Target, a Cyanophyceae protein annotated as DNA polymerase subunit beta, or one domain of it: MNLELLKEKREEIINIASKHGAYNVRVFGSVARGEADEKSDIDFLIDYDINEITPWFPVRLIRELENLLGKKVDVVTVNGLKQRIKERVLQEAINL

Starting binder, a 118-residue nanobody: ELQLVESGGGLVQAGGSLTVSCAASGFTISSYDGGWSRQAPGKERELVAYIFSNGRIWYEDTVKGRFTISRDNAKNTLYLQMNSLKPEDTAMYYCARPSFGPKFKMYWGQGTQVTVSG

The site centres on a target loop running from Y48 to F57 and the helix that follows at P58. Binder L47 (framework) and Y50, F52 and W58 (CDR2) gather around target P55, while binder R56 reaches the backbone earlier in the loop. In CDR3, A96, P98 and M106 meet target W56, and F104 rests on target P58 and V59.

Numbering is sequential along each chain and follows no antibody scheme. All structures and outcomes are computed, and none is confirmed by experiment.

## Step 1: F100->I/G101->E

Neither F100 nor G101, in the binder's CDR3, holds a steady contact with the target. If the binder is edited by F100->I/G101->E, it is predicted to bind more strongly, and both edits are carried forward.

I100 lies against target Y48 and F57, while E101 hydrogen-bonds to target T77 and touches N79 and G80. Binder N54 and R56 gain hydrogen bonds to target N51, and binder F104 reaches target F57. The wider interface probably explains the gain, though neither edit can be credited alone.

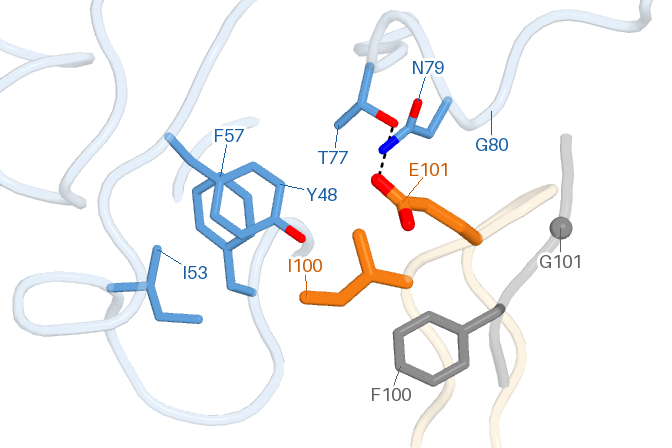
F100->I/G101->E near target Y48, F57 and T77, with the old binder laid onto the new pose, old side chains gray, new ones orange and target residues blue. Only one of the repeated predictions is pictured each time, with dashes for its possible hydrogen bonds; the text counts only contacts that most of the models share.

## Step 2: F52->S/N54->I

Binder F52 covers target I53, T54 and P55, and binder N54 hydrogen-bonds to target N51. F52->S/N54->I registers as a large predicted regression from the best design so far.

The binder can no longer be placed reliably. Serine probably cannot replace the ring's broad surface, and isoleucine has no side-chain group for the hydrogen bond, so either loss may matter.

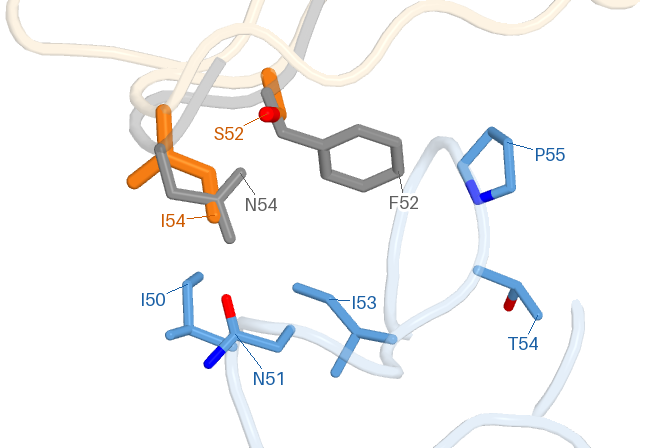
F52->S/N54->I beside target N51, I53, T54 and P55.

## Step 3: R56->W/F104->V

Binder R56 hydrogen-bonds to the backbone of target I50, N51 and I53, while binder F104 spans target W56 through V59. Assuming the binder acquires R56->W/F104->V, the complex is expected to be less stable.

No dependable arrangement emerges. Tryptophan lacks arginine's array of hydrogen-bond donors and valine has less reach than phenylalanine, but their effects cannot be separated here.

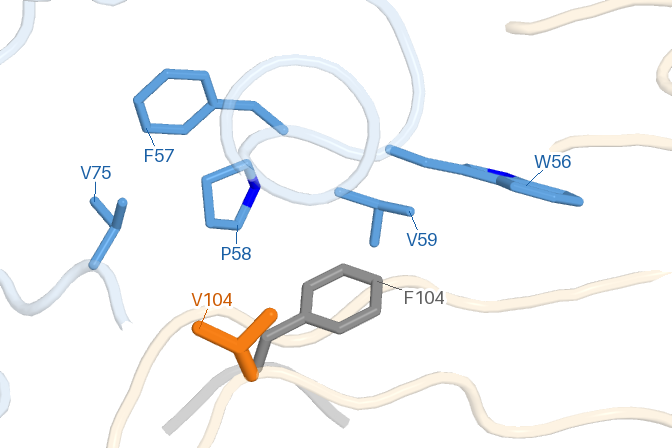
F104->V near target W56, F57, P58 and V59, with the variant laid onto the earlier pose.

## Step 4: S99->D

Binder S99, in CDR3, has no lasting contact with the target. The bottom line on S99->D is that predicted binding is about the same, and the edit is not kept.

Aspartate also finds no partner, which may be why its charge is tolerated. The bond from binder R56 to the target I50 backbone drops out at no evident cost.

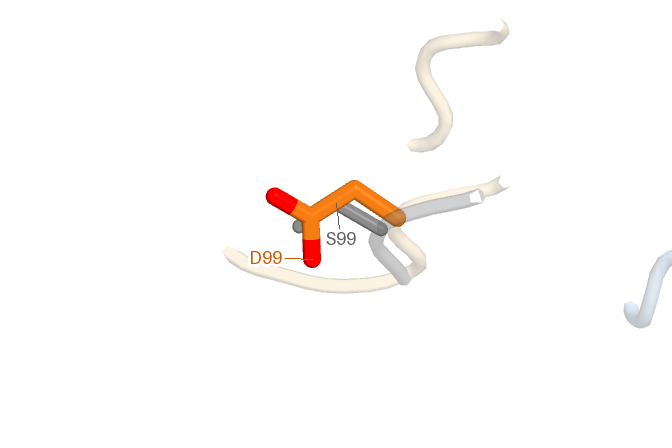
S99->D, with no target residue near enough to draw.

## Step 5: R56->W/P98->V

Binder R56 holds the target loop's backbone, whereas P98 in CDR3 only grazes target W56. R56->W/P98->V is a large loss for predicted binding.

The modelled placement is too uncertain to give contacts. The tryptophan edit is shared with step 3, which casts suspicion on losing the arginine without isolating it.

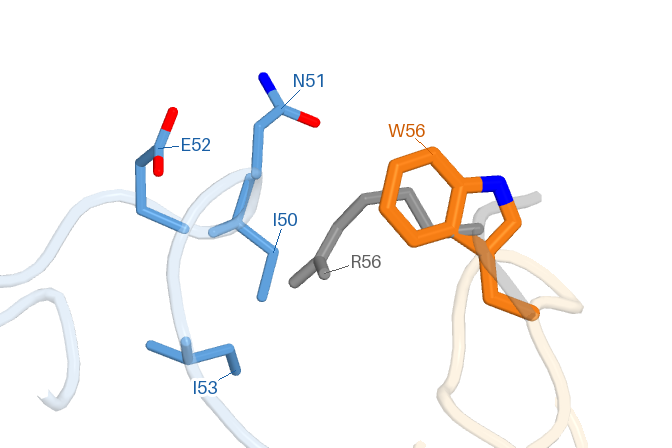
R56->W beside target I50, N51, E52 and I53.

## Step 6: I100->L

Binder I100 sits against target Y48 and F57. With I100->L, the binder is predicted to bind about as strongly, and isoleucine stays.

Leucine keeps both aromatic partners and also touches target P58. This patch seems to accept either branched hydrophobic shape.

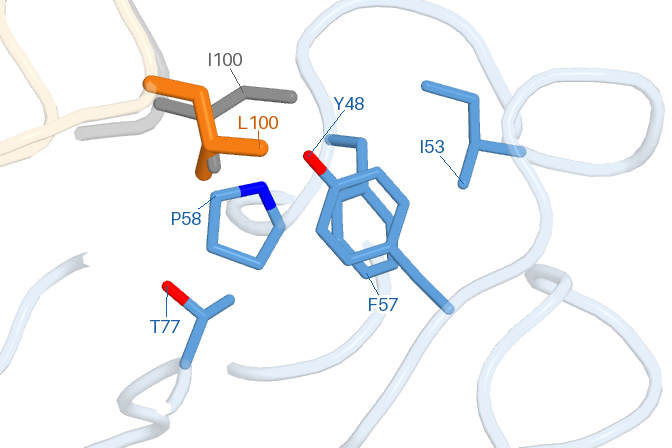
I100->L among target Y48, F57 and P58.

## Step 7: F52->L/M106->T

Binder F52 lies along target I53 to P55, and M106 in CDR3 leans on target W56. Against the best design so far, F52->L/M106->T is a steep computed regression.

The complex has no trustworthy geometry. Both replacements are smaller and threonine is more polar, so reduced nonpolar packing at either position is a plausible cause.

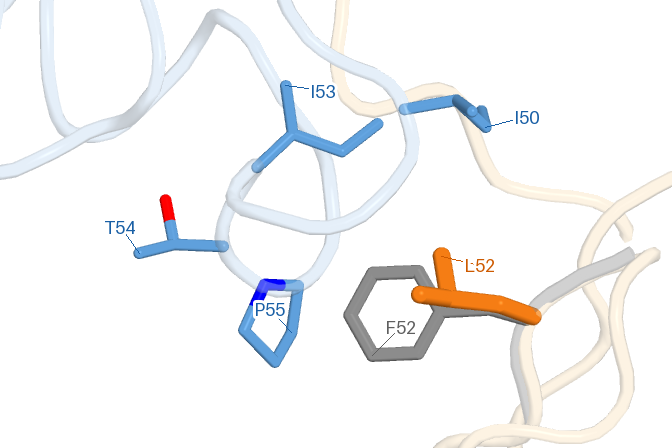
F52->L near target I53, T54 and P55, with the variant laid onto the earlier pose.

## Step 8: F104->Y

Binder F104 touches target W56, F57, P58 and V59, where loop meets helix. Should the binder acquire F104->Y, the modelled complex is less stable.

Tyrosine keeps target P58 and V59 and reaches I62, but leaves W56 and F57. Binder R56 also loses its bond to the target N51 backbone. The added hydroxyl may be a poor match for this nonpolar surface.

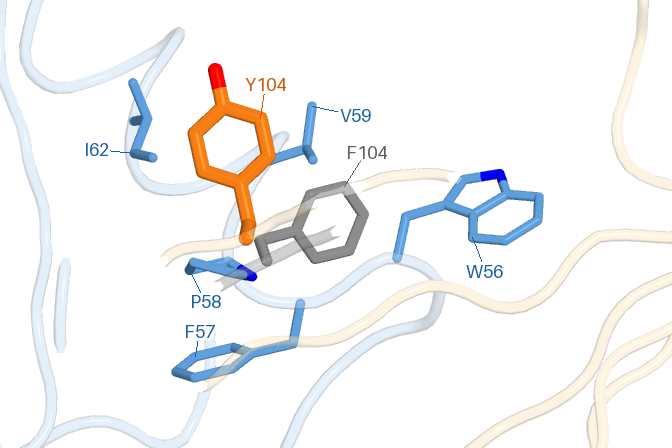
F104->Y beside target W56, F57, P58, V59 and I62.

## Step 9: F104->P

The same binder ring, lying across target W56 to V59, now gives way to proline. On balance, F104->P leaves predicted binding essentially unaffected and is not adopted.

Proline contacts target P58 and I62. An aromatic ring thus appears dispensable here, and nonpolar character may count for more than size.

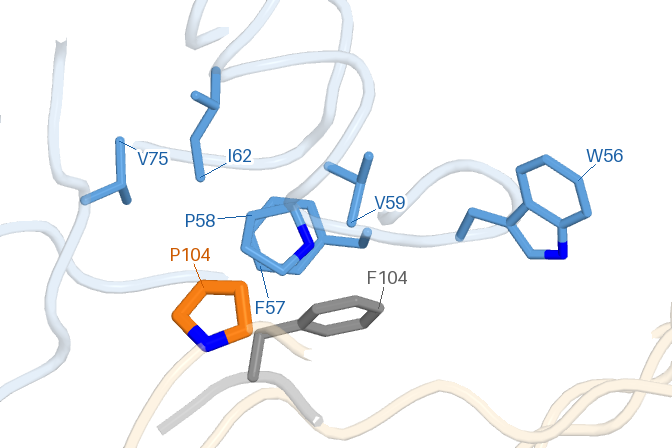
F104->P near target W56, F57, P58, V59 and I62.

## Step 10: Y50->K

Binder Y50 presses against target P55 and W56 and hydrogen-bonds to the latter's backbone. Y50->K is a major loss for computed binding.

No convincing binding mode is found. Flexible, charged lysine probably cannot reproduce the combination of a flat packing surface and a firmly positioned hydrogen bond.

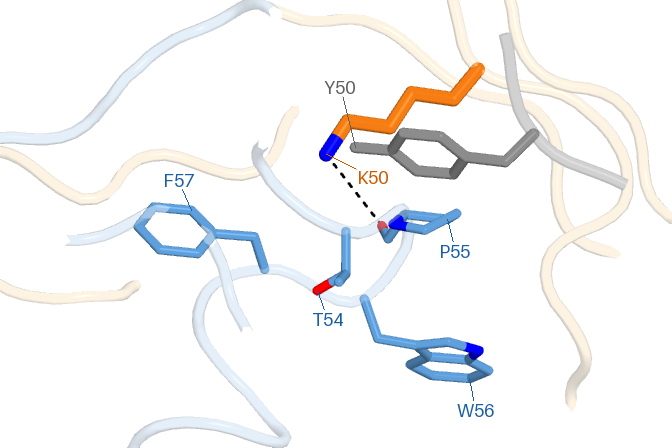
Y50->K beside target T54, P55, W56 and F57.

## Step 11: P98->V

Binder P98, which just brushes target W56, is now edited alone. If the binder carries P98->V, it is expected to bind more strongly, and the edit joins the best design so far.

Valine makes similarly marginal contact, so direct packing does not explain the gain. Binder E101 now rests on target Y48 while binder F104 leaves target F57, suggesting that CDR3 resettles without proline's backbone constraint. The result also points to R56->W as the harmful edit in step 5.

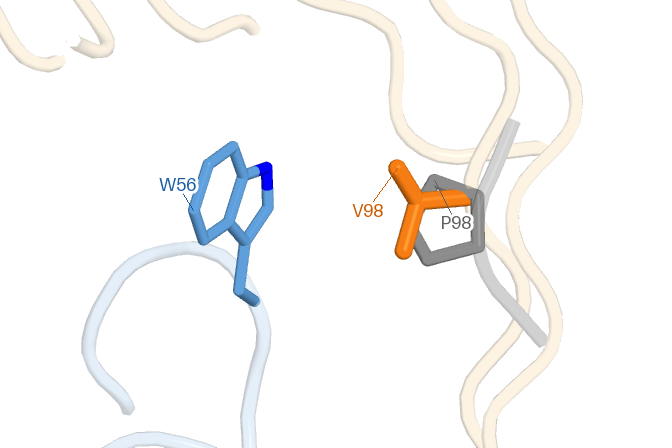
P98->V next to target W56.

## Step 12: E101->F

Binder E101 now hydrogen-bonds to target Y48 and T77 and lies against the Y48 ring. E101->F marks a predicted regression from the best design so far.

Phenylalanine retains the packing but neither hydrogen bond. Binder V98 settles onto target W56, while binder R56 loses its bond to target I50 and binder F104 leaves target P58. The two target hydroxyls probably favor an acceptor over more hydrophobic surface.

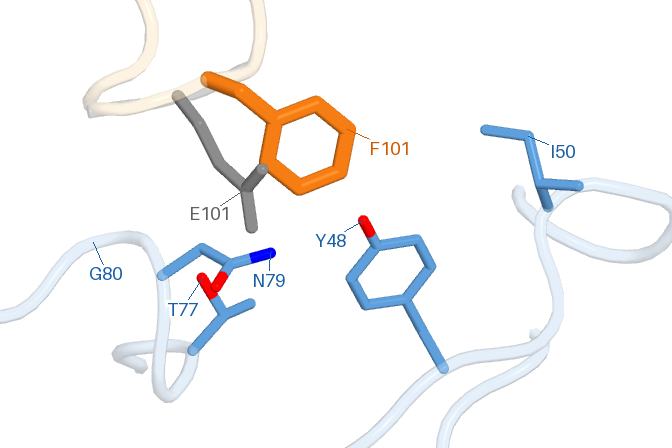
E101->F among target Y48, T77, N79 and G80.

## Step 13: R56->S

Binder R56 bonds to the backbone of target I50, N51 and I53 and also leans on N51. Given R56->S, the complex is predicted to be far less stable.

The binder's position becomes uncertain. This edit isolates the arginine, whose length and multiple donors likely bridge backbone carbonyls in a way that neither serine nor tryptophan can.

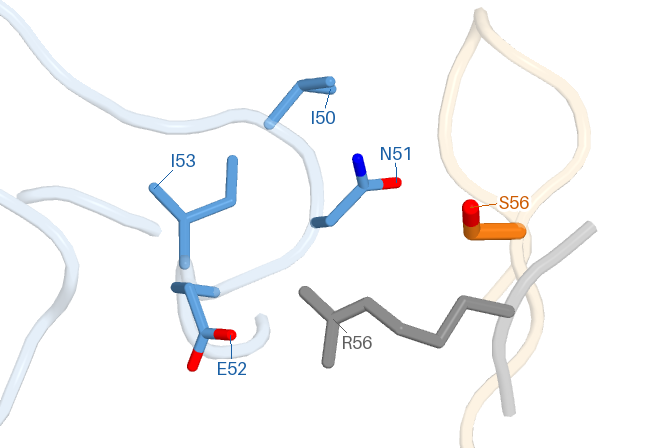
R56->S beside target I50, N51, E52 and I53.

## Step 14: K103->E

Binder K103, in CDR3, makes no persistent target contact. The net result of K103->E is improved predicted binding, and the edit is kept.

Glutamate has no steady partner either, although binder V98 closes onto target W56 and binder F104 releases target P58. These contacts offer no clear explanation. The charge reversal may act through loop shape or longer-range electrostatics.

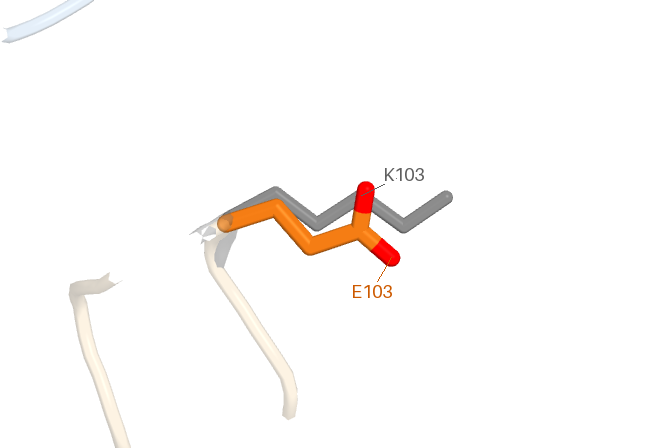
K103->E, with no target residue close enough to show.

## Step 15: F52->T/N54->Y

Binder F52 rests on target I53 to P55, and binder N54 bonds to target N51. F52->T/N54->Y is a heavy loss for modelled binding.

Neither new residue engages the target steadily, and the binder shifts. Its framework L47 leaves target P55 and meets V59 and R60, and its R45 makes a backbone hydrogen bond with target R63. Binder Y50 and R56 lose their bonds to target W56 and I50, respectively. The original pair probably helps align CDR2 with the loop.

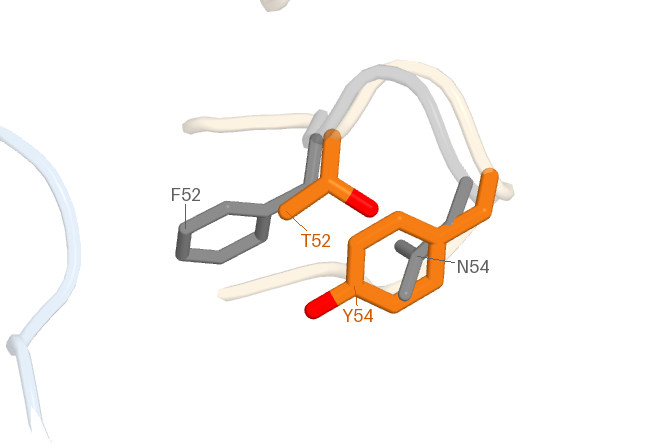
F52->T/N54->Y, with the old binder laid onto the new pose and no target residue near enough to draw.

## Step 16: F52->K

Binder F52, against target I53, T54 and P55, is now replaced by itself. If edited by F52->K, the binder is predicted to bind far less strongly.

No reliable complex is obtained. Together with the paired edits to serine, leucine and threonine, this suggests that the loop favors a broad, uncharged ring here.

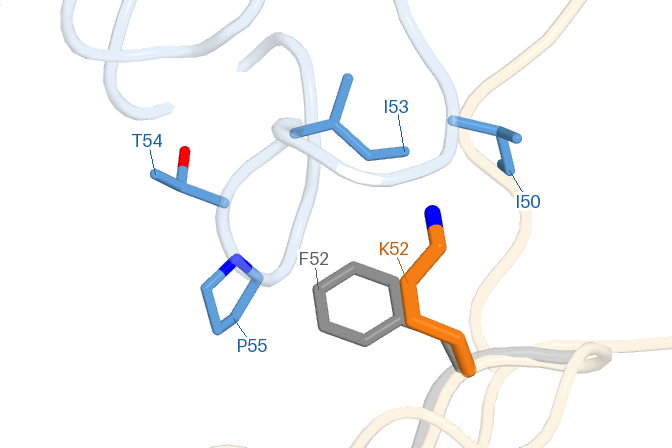
F52->K near target I53, T54 and P55, with the variant laid onto the earlier pose.

## The resulting design

The best design overall carries P98->V/F100->I/G101->E/K103->E. Its predicted binding is far better than that of the starting binder, with moderate confidence in the modelled interface.

Final binder: ELQLVESGGGLVQAGGSLTVSCAASGFTISSYDGGWSRQAPGKERELVAYIFSNGRIWYEDTVKGRFTISRDNAKNTLYLQMNSLKPEDTAMYYCARVSIEPEFKMYWGQGTQVTVSG

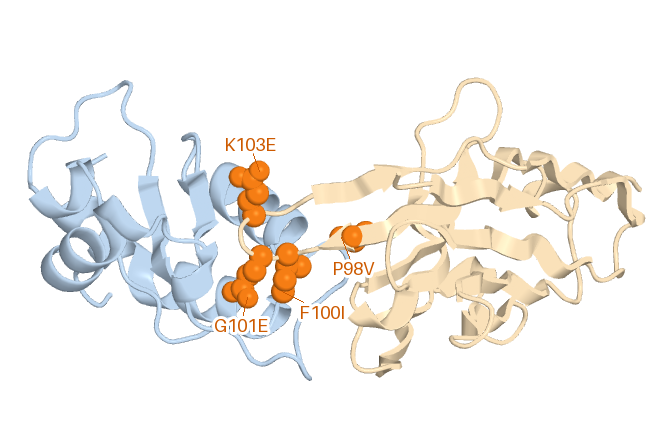
The whole final complex, with the target pale blue, the binder pale orange and side chains that differ from the start as orange spheres.

The predictions favor a binder that surrounds target P55 and W56 with nonpolar side chains and hydrogen-bonds to the loop's backbone. CDR2 appears to anchor the interface, with tyrosine at 50, phenylalanine at 52 and arginine at 56. Binder L47, W58, M106 and W108 add packing and N54 bonds to target N51, although none of these is tested alone.

In CDR3, the predictions favor valine over proline at 98, isoleucine or leucine at 100, glutamate at 101 facing target Y48 and T77, glutamate over lysine at 103, and phenylalanine or proline at 104. They argue against phenylalanine at 101, tyrosine at 104 and, most strongly, putting lysine in place of the rings at 50 and 52 or giving up the arginine at 56.